# Fitting a minibinder to ribosomal protein bS20

The surface this binder covers is formed by two helices of bS20, a protein of the small ribosomal subunit, here from Bacillota. Leucine, isoleucine, alanine and tyrosine offer nonpolar surface among charged side chains.

The target sequence is: MANTKSAIKRAKTARKRQLRNASYKSAMKTAIKKFEAALAAGDRENLEATYRKAIRLIDKVATKGVIHPNTRDRKKSKLARKLNQALA

The starting minibinder, 81 residues long, is: SELERLRRELETMALRLLFLEFAVSEGMRPLVKDVHRRAKRLERKLKRAPSVSPRDLREFRRIKREFRRVAREYEREKRRQ

This is the structural model for those sequences.
Amino acid sequence: MANTKSAIKRAKTARKRQLRNASYKSAMKTAIKKFEAALAAGDRENLEATYRKAIRLIDKVATKGVIHPNTRDRKKSKLARKLNQALA
Amino acid sequence: SELERLRRELETMALRLLFLEFAVSEGMRPLVKDVHRRAKRLERKLKRAPSVSPRDLREFRRIKREFRRVAREYEREKRRQ
């Protein structure tokens, strides 16, 4: 006979974690889009701030285990290439 | 003008230092952040200045020298990988 009270508690905890992780991933995606928009618009004032925030959130999402370190490195490399190309 | 040229060089260096801050090893990162902060500070100062003072020119030369050192170390680390 399954422990229904314990199973319900575990399900609520898992759902709360899933929502938190989705929120982190969404914030990361938004930060990347803001950097790309600043880059495309030539918005030098916001370029540094958006770049730093995107890198910070990519690292945070990886630390939370939401993305693999390889995905983290790939995303950071892509942003770095875009910034470096704009410097040329 | 000399002032506009220095502003443009500082702006370019500041963006390159931003790239380098996240590209260098952790041991190098504090040095890169310091050079970046100094470049931005001087850029802001020169934005409001009517001309370049000898003291500001000396600081610009120091920042450029340190930027070149960091860039060379990054290139050396990149080649080893």

Every structure and binding effect described here comes from computation, and none is measured. Each variant makes one replacement in the incumbent, the best design so far, and is compared with it.

## 1. F22→L

Binder F22, in the first helix, rests against target Y51, R52 and I55. Replacing it with leucine is predicted to weaken binding, so phenylalanine stays. The variant has no reliably modelled binding position, which leaves the cause open.

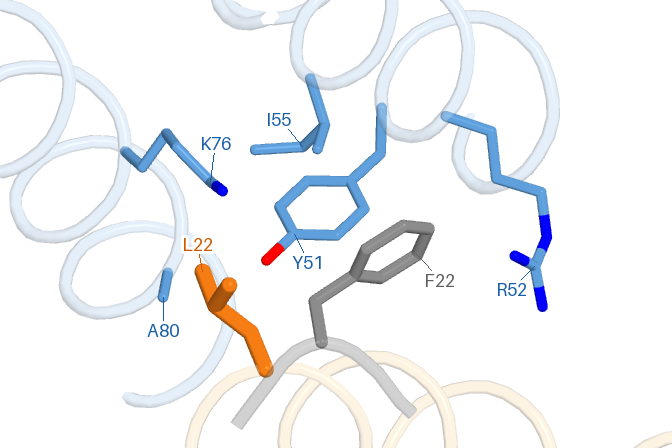
F22→L, with the old side chain in gray, the new one in orange, and target Y51, R52, I55, K76 and A80 in blue. These views use one predicted model apiece and draw its polar contacts as dashes; some don't hold up in repeat predictions, and the text doesn't count them.

## 2. L18→D

One turn earlier, binder L18 nestles among target E48, Y51, R52 and L83. The aspartate variant is a far poorer predicted binder and is dropped. Its placement is uncertain, but burying a negative charge near target E48 is probably costly.

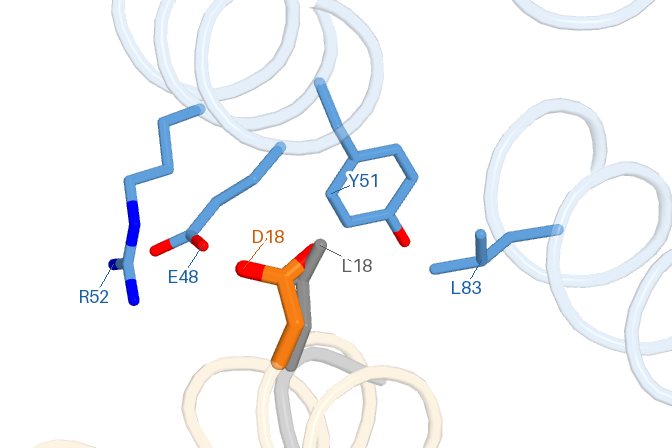
L18→D, superimposed on the earlier design's pose, with target E48, Y51, R52 and L83.

## 3. E21→Y

Binder E21 forms a salt bridge from the first helix to target R52. With tyrosine here, the predicted effect is negative, and the incumbent stands. The new contacts cannot be trusted, though a neutral ring would presumably forfeit the attraction to arginine.

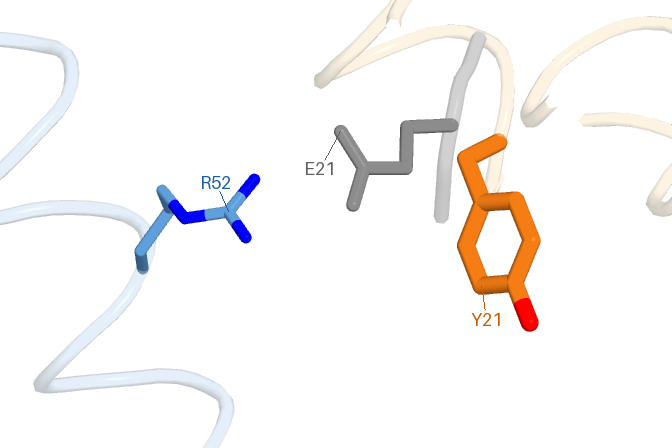
E21→Y beside target R52.

## 4. L18→W

Tryptophan replaces the binder leucine that touches target E48, Y51, R52 and L83. This is predicted to weaken binding greatly, and leucine is retained. No dependable arrangement emerges. Both residues are hydrophobic, so the bulky ring may simply be the wrong shape for the space.

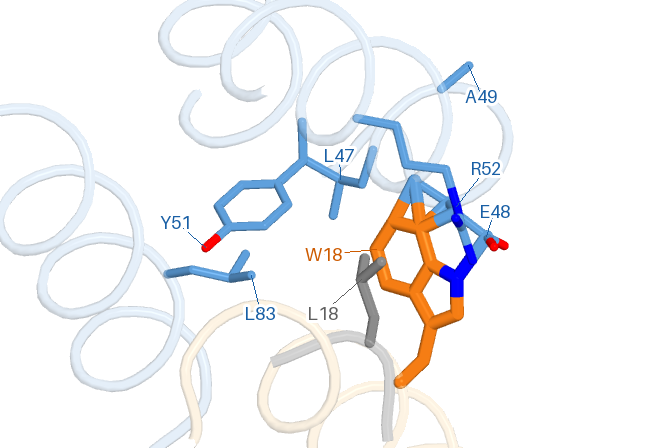
L18→W among target L47, E48, A49, Y51, R52 and L83.

## 5. E21→W

Binder E21, the partner of target R52, becomes tryptophan. The result is a poorer predicted binder, which is set aside. Its geometry is unclear, but together with tyrosine it suggests that an aromatic ring is an inadequate substitute for the charge pair.

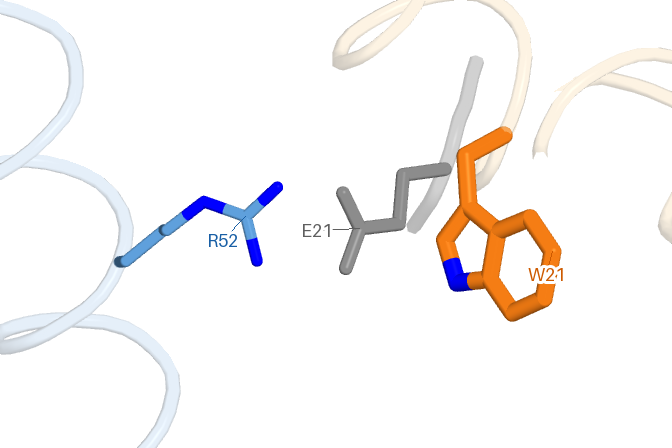
E21→W beside target R52.

## 6. E11→D

Binder E11, in the first helix, lies against target R44 and forms a salt bridge with it. Shortening it to aspartate leaves predicted binding about the same, so glutamate stays. D11 keeps the bridge without the packing, while binder H36 gains contact with target E48. Preserving the charge may be enough here.

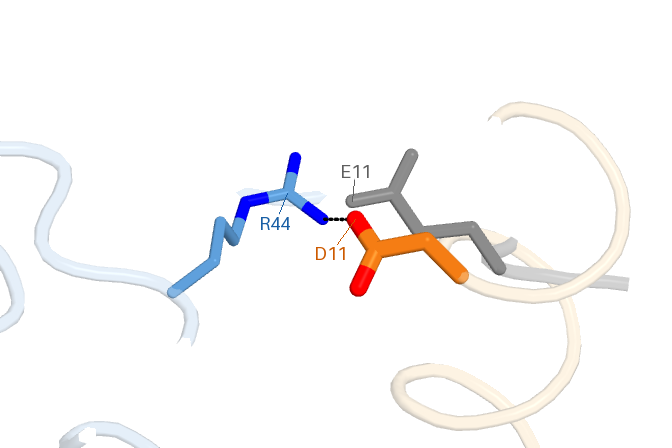
E11→D next to target R44.

## 7. H36→Y

In the binder's second helix, H36 hydrogen-bonds to target R52. Tyrosine is predicted to strengthen binding greatly, and this variant becomes the incumbent.

Y36 hydrogen-bonds to target E48 instead and packs against it, perhaps helped by its longer reach. Elsewhere, binder T12 gains a hydrogen bond to target R44, binder L15 meets target E48, and binder F22 meets target S77. Binder E11 lets go of target R44, and binder L18 of target L83. The benefit may therefore involve a resettling of the whole interface.

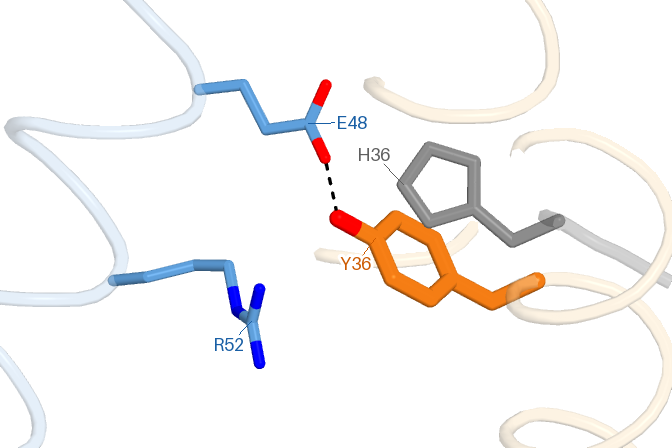
H36→Y with target E48 and R52.

## 8. K40→R

Binder K40, a turn beyond Y36, lies along target E48 and makes a salt bridge to it. The predicted effect of arginine is strongly negative, so lysine remains. R40 preserves both interactions, although binder L15 loses touch with target L47. These contacts do not readily explain so large a drop.

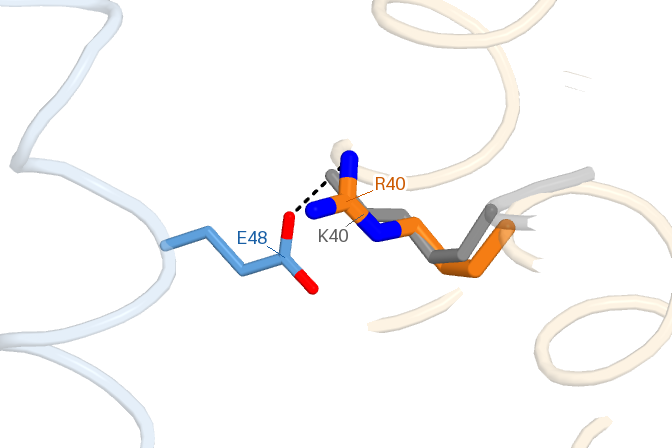
K40→R beside target E48.

## 9. L18→D

Aspartate is now tried in the design carrying Y36, where binder L18 touches target E48, Y51 and R52. It is again predicted to weaken binding sharply and is discarded. The complex is too uncertain to read, but Y36 apparently cannot offset a charge in place of this nonpolar side chain.

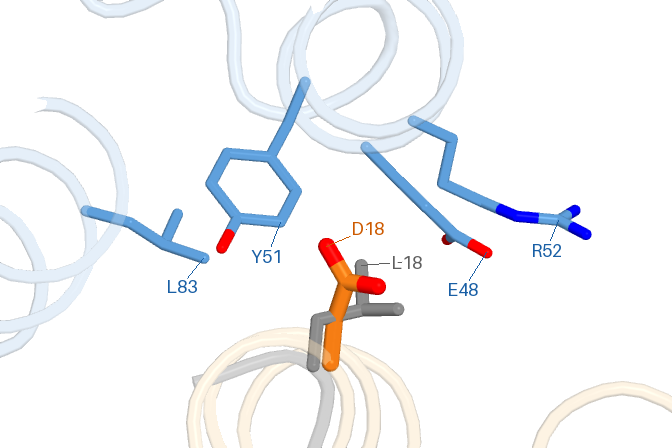
L18→D, overlaid on the earlier design's pose, with target E48, Y51, R52 and L83.

## 10. L18→G

Glycine removes the side chain that binder L18 sets against target E48, Y51 and R52. This makes a much poorer predicted binder, and the incumbent holds. No clear binding mode is found. Lost packing is a likely cause, and glycine's flexibility may also destabilize the helix.

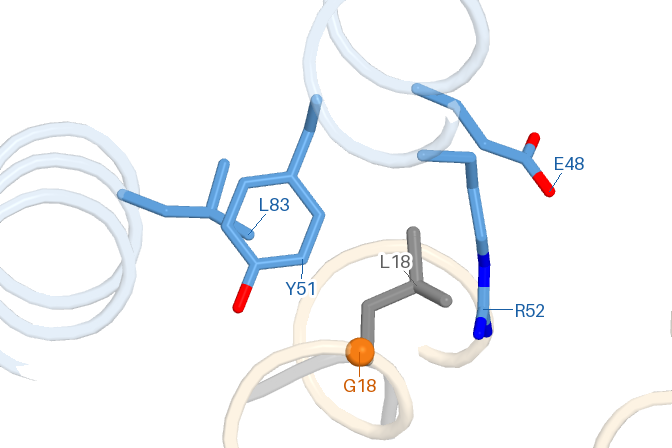
L18→G with target E48, Y51, R52 and L83.

## 11. L18→H

Histidine takes the place of binder L18 amid target E48, Y51 and R52. The predicted effect is heavily negative, and the replacement is not kept. Here too the pose is unresolved. With charged, bulky, tiny and polar residues all faring badly, the site seems to need both leucine's shape and its hydrophobicity.

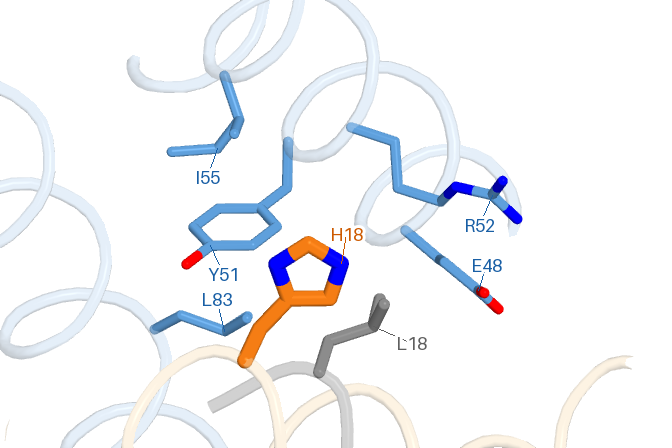
L18→H among target E48, Y51, R52, I55 and L83.

## 12. K40→V

Binder K40, which packs against target E48 and pairs with its charge, becomes valine. Binding is predicted to weaken considerably, so lysine stays. V40 only grazes E48, and binder L15 loses contact with target R44. A short, neutral side chain probably lacks both the reach and the charge this position uses.

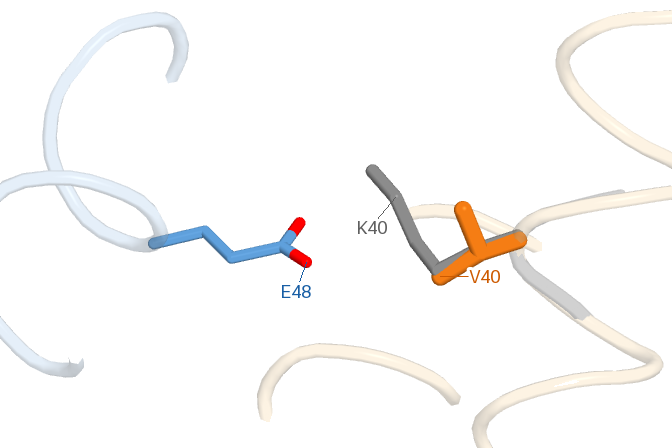
K40→V near target E48.

## 13. F22→V

In the incumbent, binder F22 now sits against target S77 and A80. Valine gives a better predicted binder, which becomes the incumbent and carries Y36 with it.

V22 touches target K76 and A80, while binder L15 loses contact with target L47. A compact, branched side chain may fit this helix surface more easily than a ring. Leucine, also smaller than phenylalanine, fared worse before H36→Y, so the difference could reflect either its shape or its surroundings.

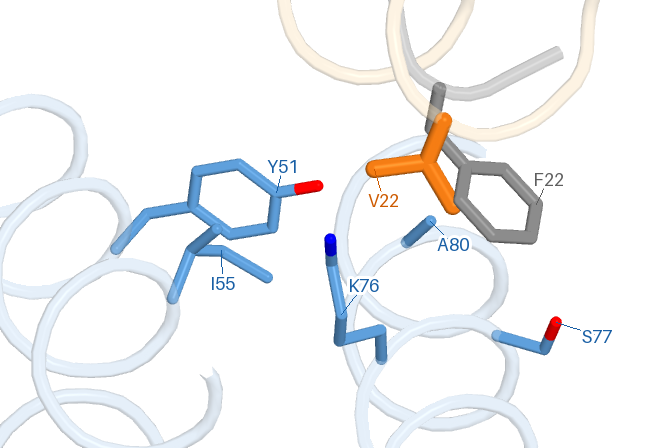
F22→V with target Y51, I55, K76, S77 and A80.

## 14. R16→D

Binder R16, in the first helix, leans on target L87 and hydrogen-bonds to its backbone. Aspartate has a large negative predicted effect and is rejected. No trustworthy pose is available. Aspartate is short and cannot donate that hydrogen bond, and the target's nearby carboxyl terminus may also repel it.

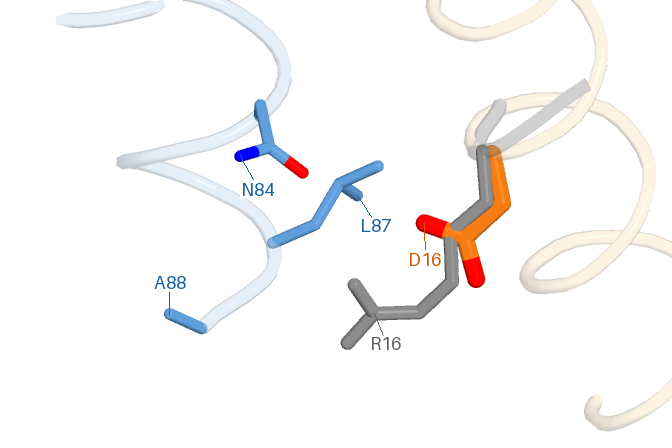
R16→D near target N84, L87 and A88.

## 15. Y36→Q

Glutamine replaces binder Y36, which hydrogen-bonds to target E48 and rests against it. The variant is a far poorer predicted binder, so tyrosine is kept. Q36 merely brushes target R52. Glutamine can form hydrogen bonds too, which suggests that tyrosine's reach and rigid ring matter for engaging E48.

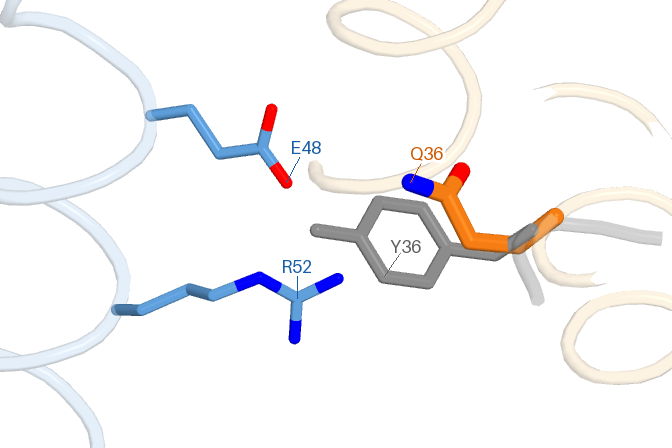
Y36→Q with target E48 and R52.

## 16. A23→M

Binder A23, next to V22 in the first helix, has no consistent contact with the target. Methionine is predicted to strengthen binding, and it joins V22 and Y36 in a new incumbent.

M23 reaches target S77. Binder L18 also gains a backbone hydrogen bond to target Y51, and binder F19 packs against target R81. The longer, flexible side chain probably extends the interface to a surface that alanine cannot reach.

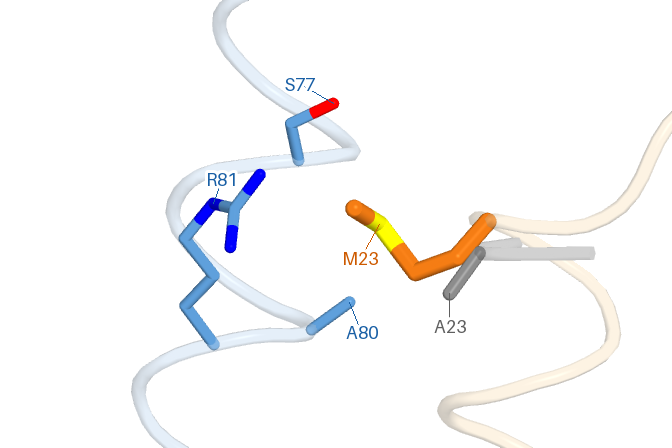
A23→M with target S77, A80 and R81.

## 17. R16→K

Binder R16 now hydrogen-bonds to target N84 and the backbone of L87, and also packs against L87. With lysine, the predicted effect is roughly neutral, and arginine stays. K16 keeps only the packing. Set beside the aspartate result, this suggests that length and positive charge count for more than those particular hydrogen bonds.

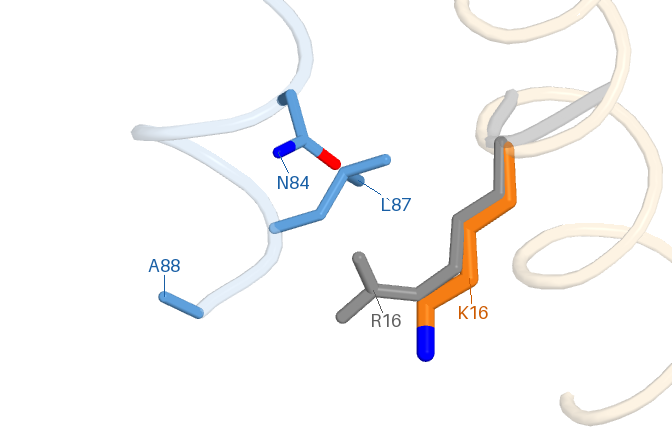
R16→K near target N84, L87 and A88.

## 18. L15→F

From the first helix, binder L15 contacts target R44, E48 and L87. Phenylalanine is predicted to weaken binding and is not adopted.

F15 touches target L47, E48, L83 and L87. Binder E11 regains its salt bridge to target R44 and binder L18 its contact with target L83, but binder R16 loses its hydrogen bond to the target backbone. The ring may nudge the helix into a less favorable position, despite the added contacts.

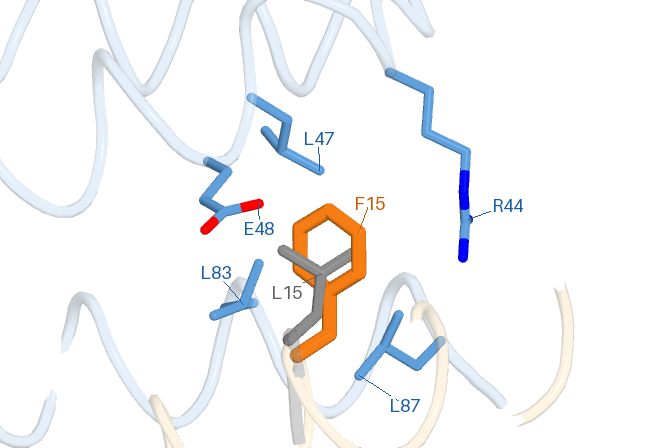
L15→F among target R44, L47, E48, L83 and L87.

## 19. K40→R

Binder K40 still packs against target E48 and forms a salt bridge with it, now in a design carrying V22 and M23. This time arginine makes little difference to predicted binding, and the incumbent is unchanged. R40 keeps the bridge but loses the packing. The contrast with variant 8 suggests that its effect depends on the rest of the interface, though the contacts do not show how.

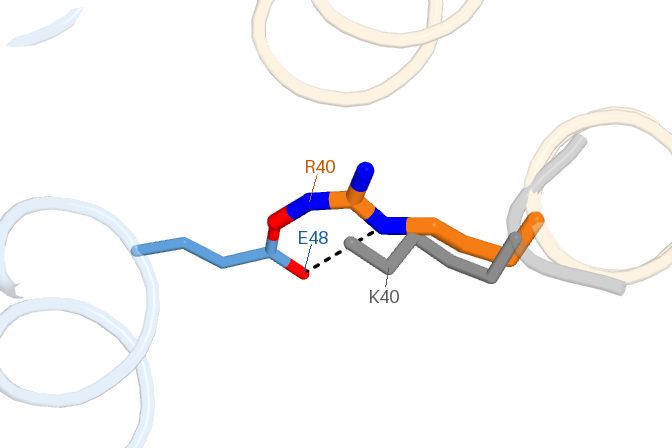
K40→R next to target E48.

## What this target wants from a binder

The best design combines H36→Y, F22→V and A23→M, and is a far better predicted binder than the start.

Its sequence is: SELERLRRELETMALRLLFLEVMVSEGMRPLVKDVYRRAKRLERKLKRAPSVSPRDLREFRRIKREFRRVAREYEREKRRQ

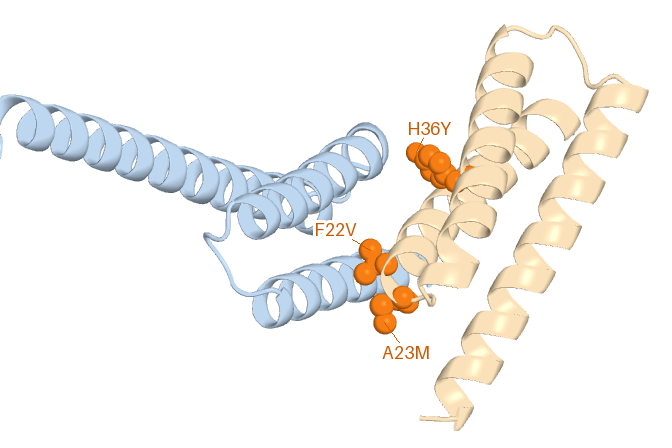
The final complex, with the target in pale blue, the binder in pale orange, and side chains that differ from the start as orange spheres.

The predictions favor a nonpolar face on the binder's first helix. At its center, L18 fits against target E48, Y51 and R52, and tolerates none of the replacements tried. Binder L15 spans target R44, E48 and L87, while F19, never varied, covers target A80, R81 and N84. Further along, a compact valine at binder position 22 and a longer methionine at 23 suit the patch formed by target K76, S77 and A80.

Around that face, the predictions favor well-placed polar partners. Binder Y36 and K40 both engage target E48, through a hydrogen bond and a salt bridge respectively. Binder position 16 suits a long, positive side chain beside target L87, and binder T12 hydrogen-bonds to target R44.

The binder changes to avoid, on these predictions, are acids at 16 or 18, aromatic rings at 15, 18 or 21, glycine at 18, and shorter neutral side chains such as glutamine at 36 or valine at 40. Even arginine at 40 is tolerated in only one of the two designs where it is tried, making lysine the safer choice.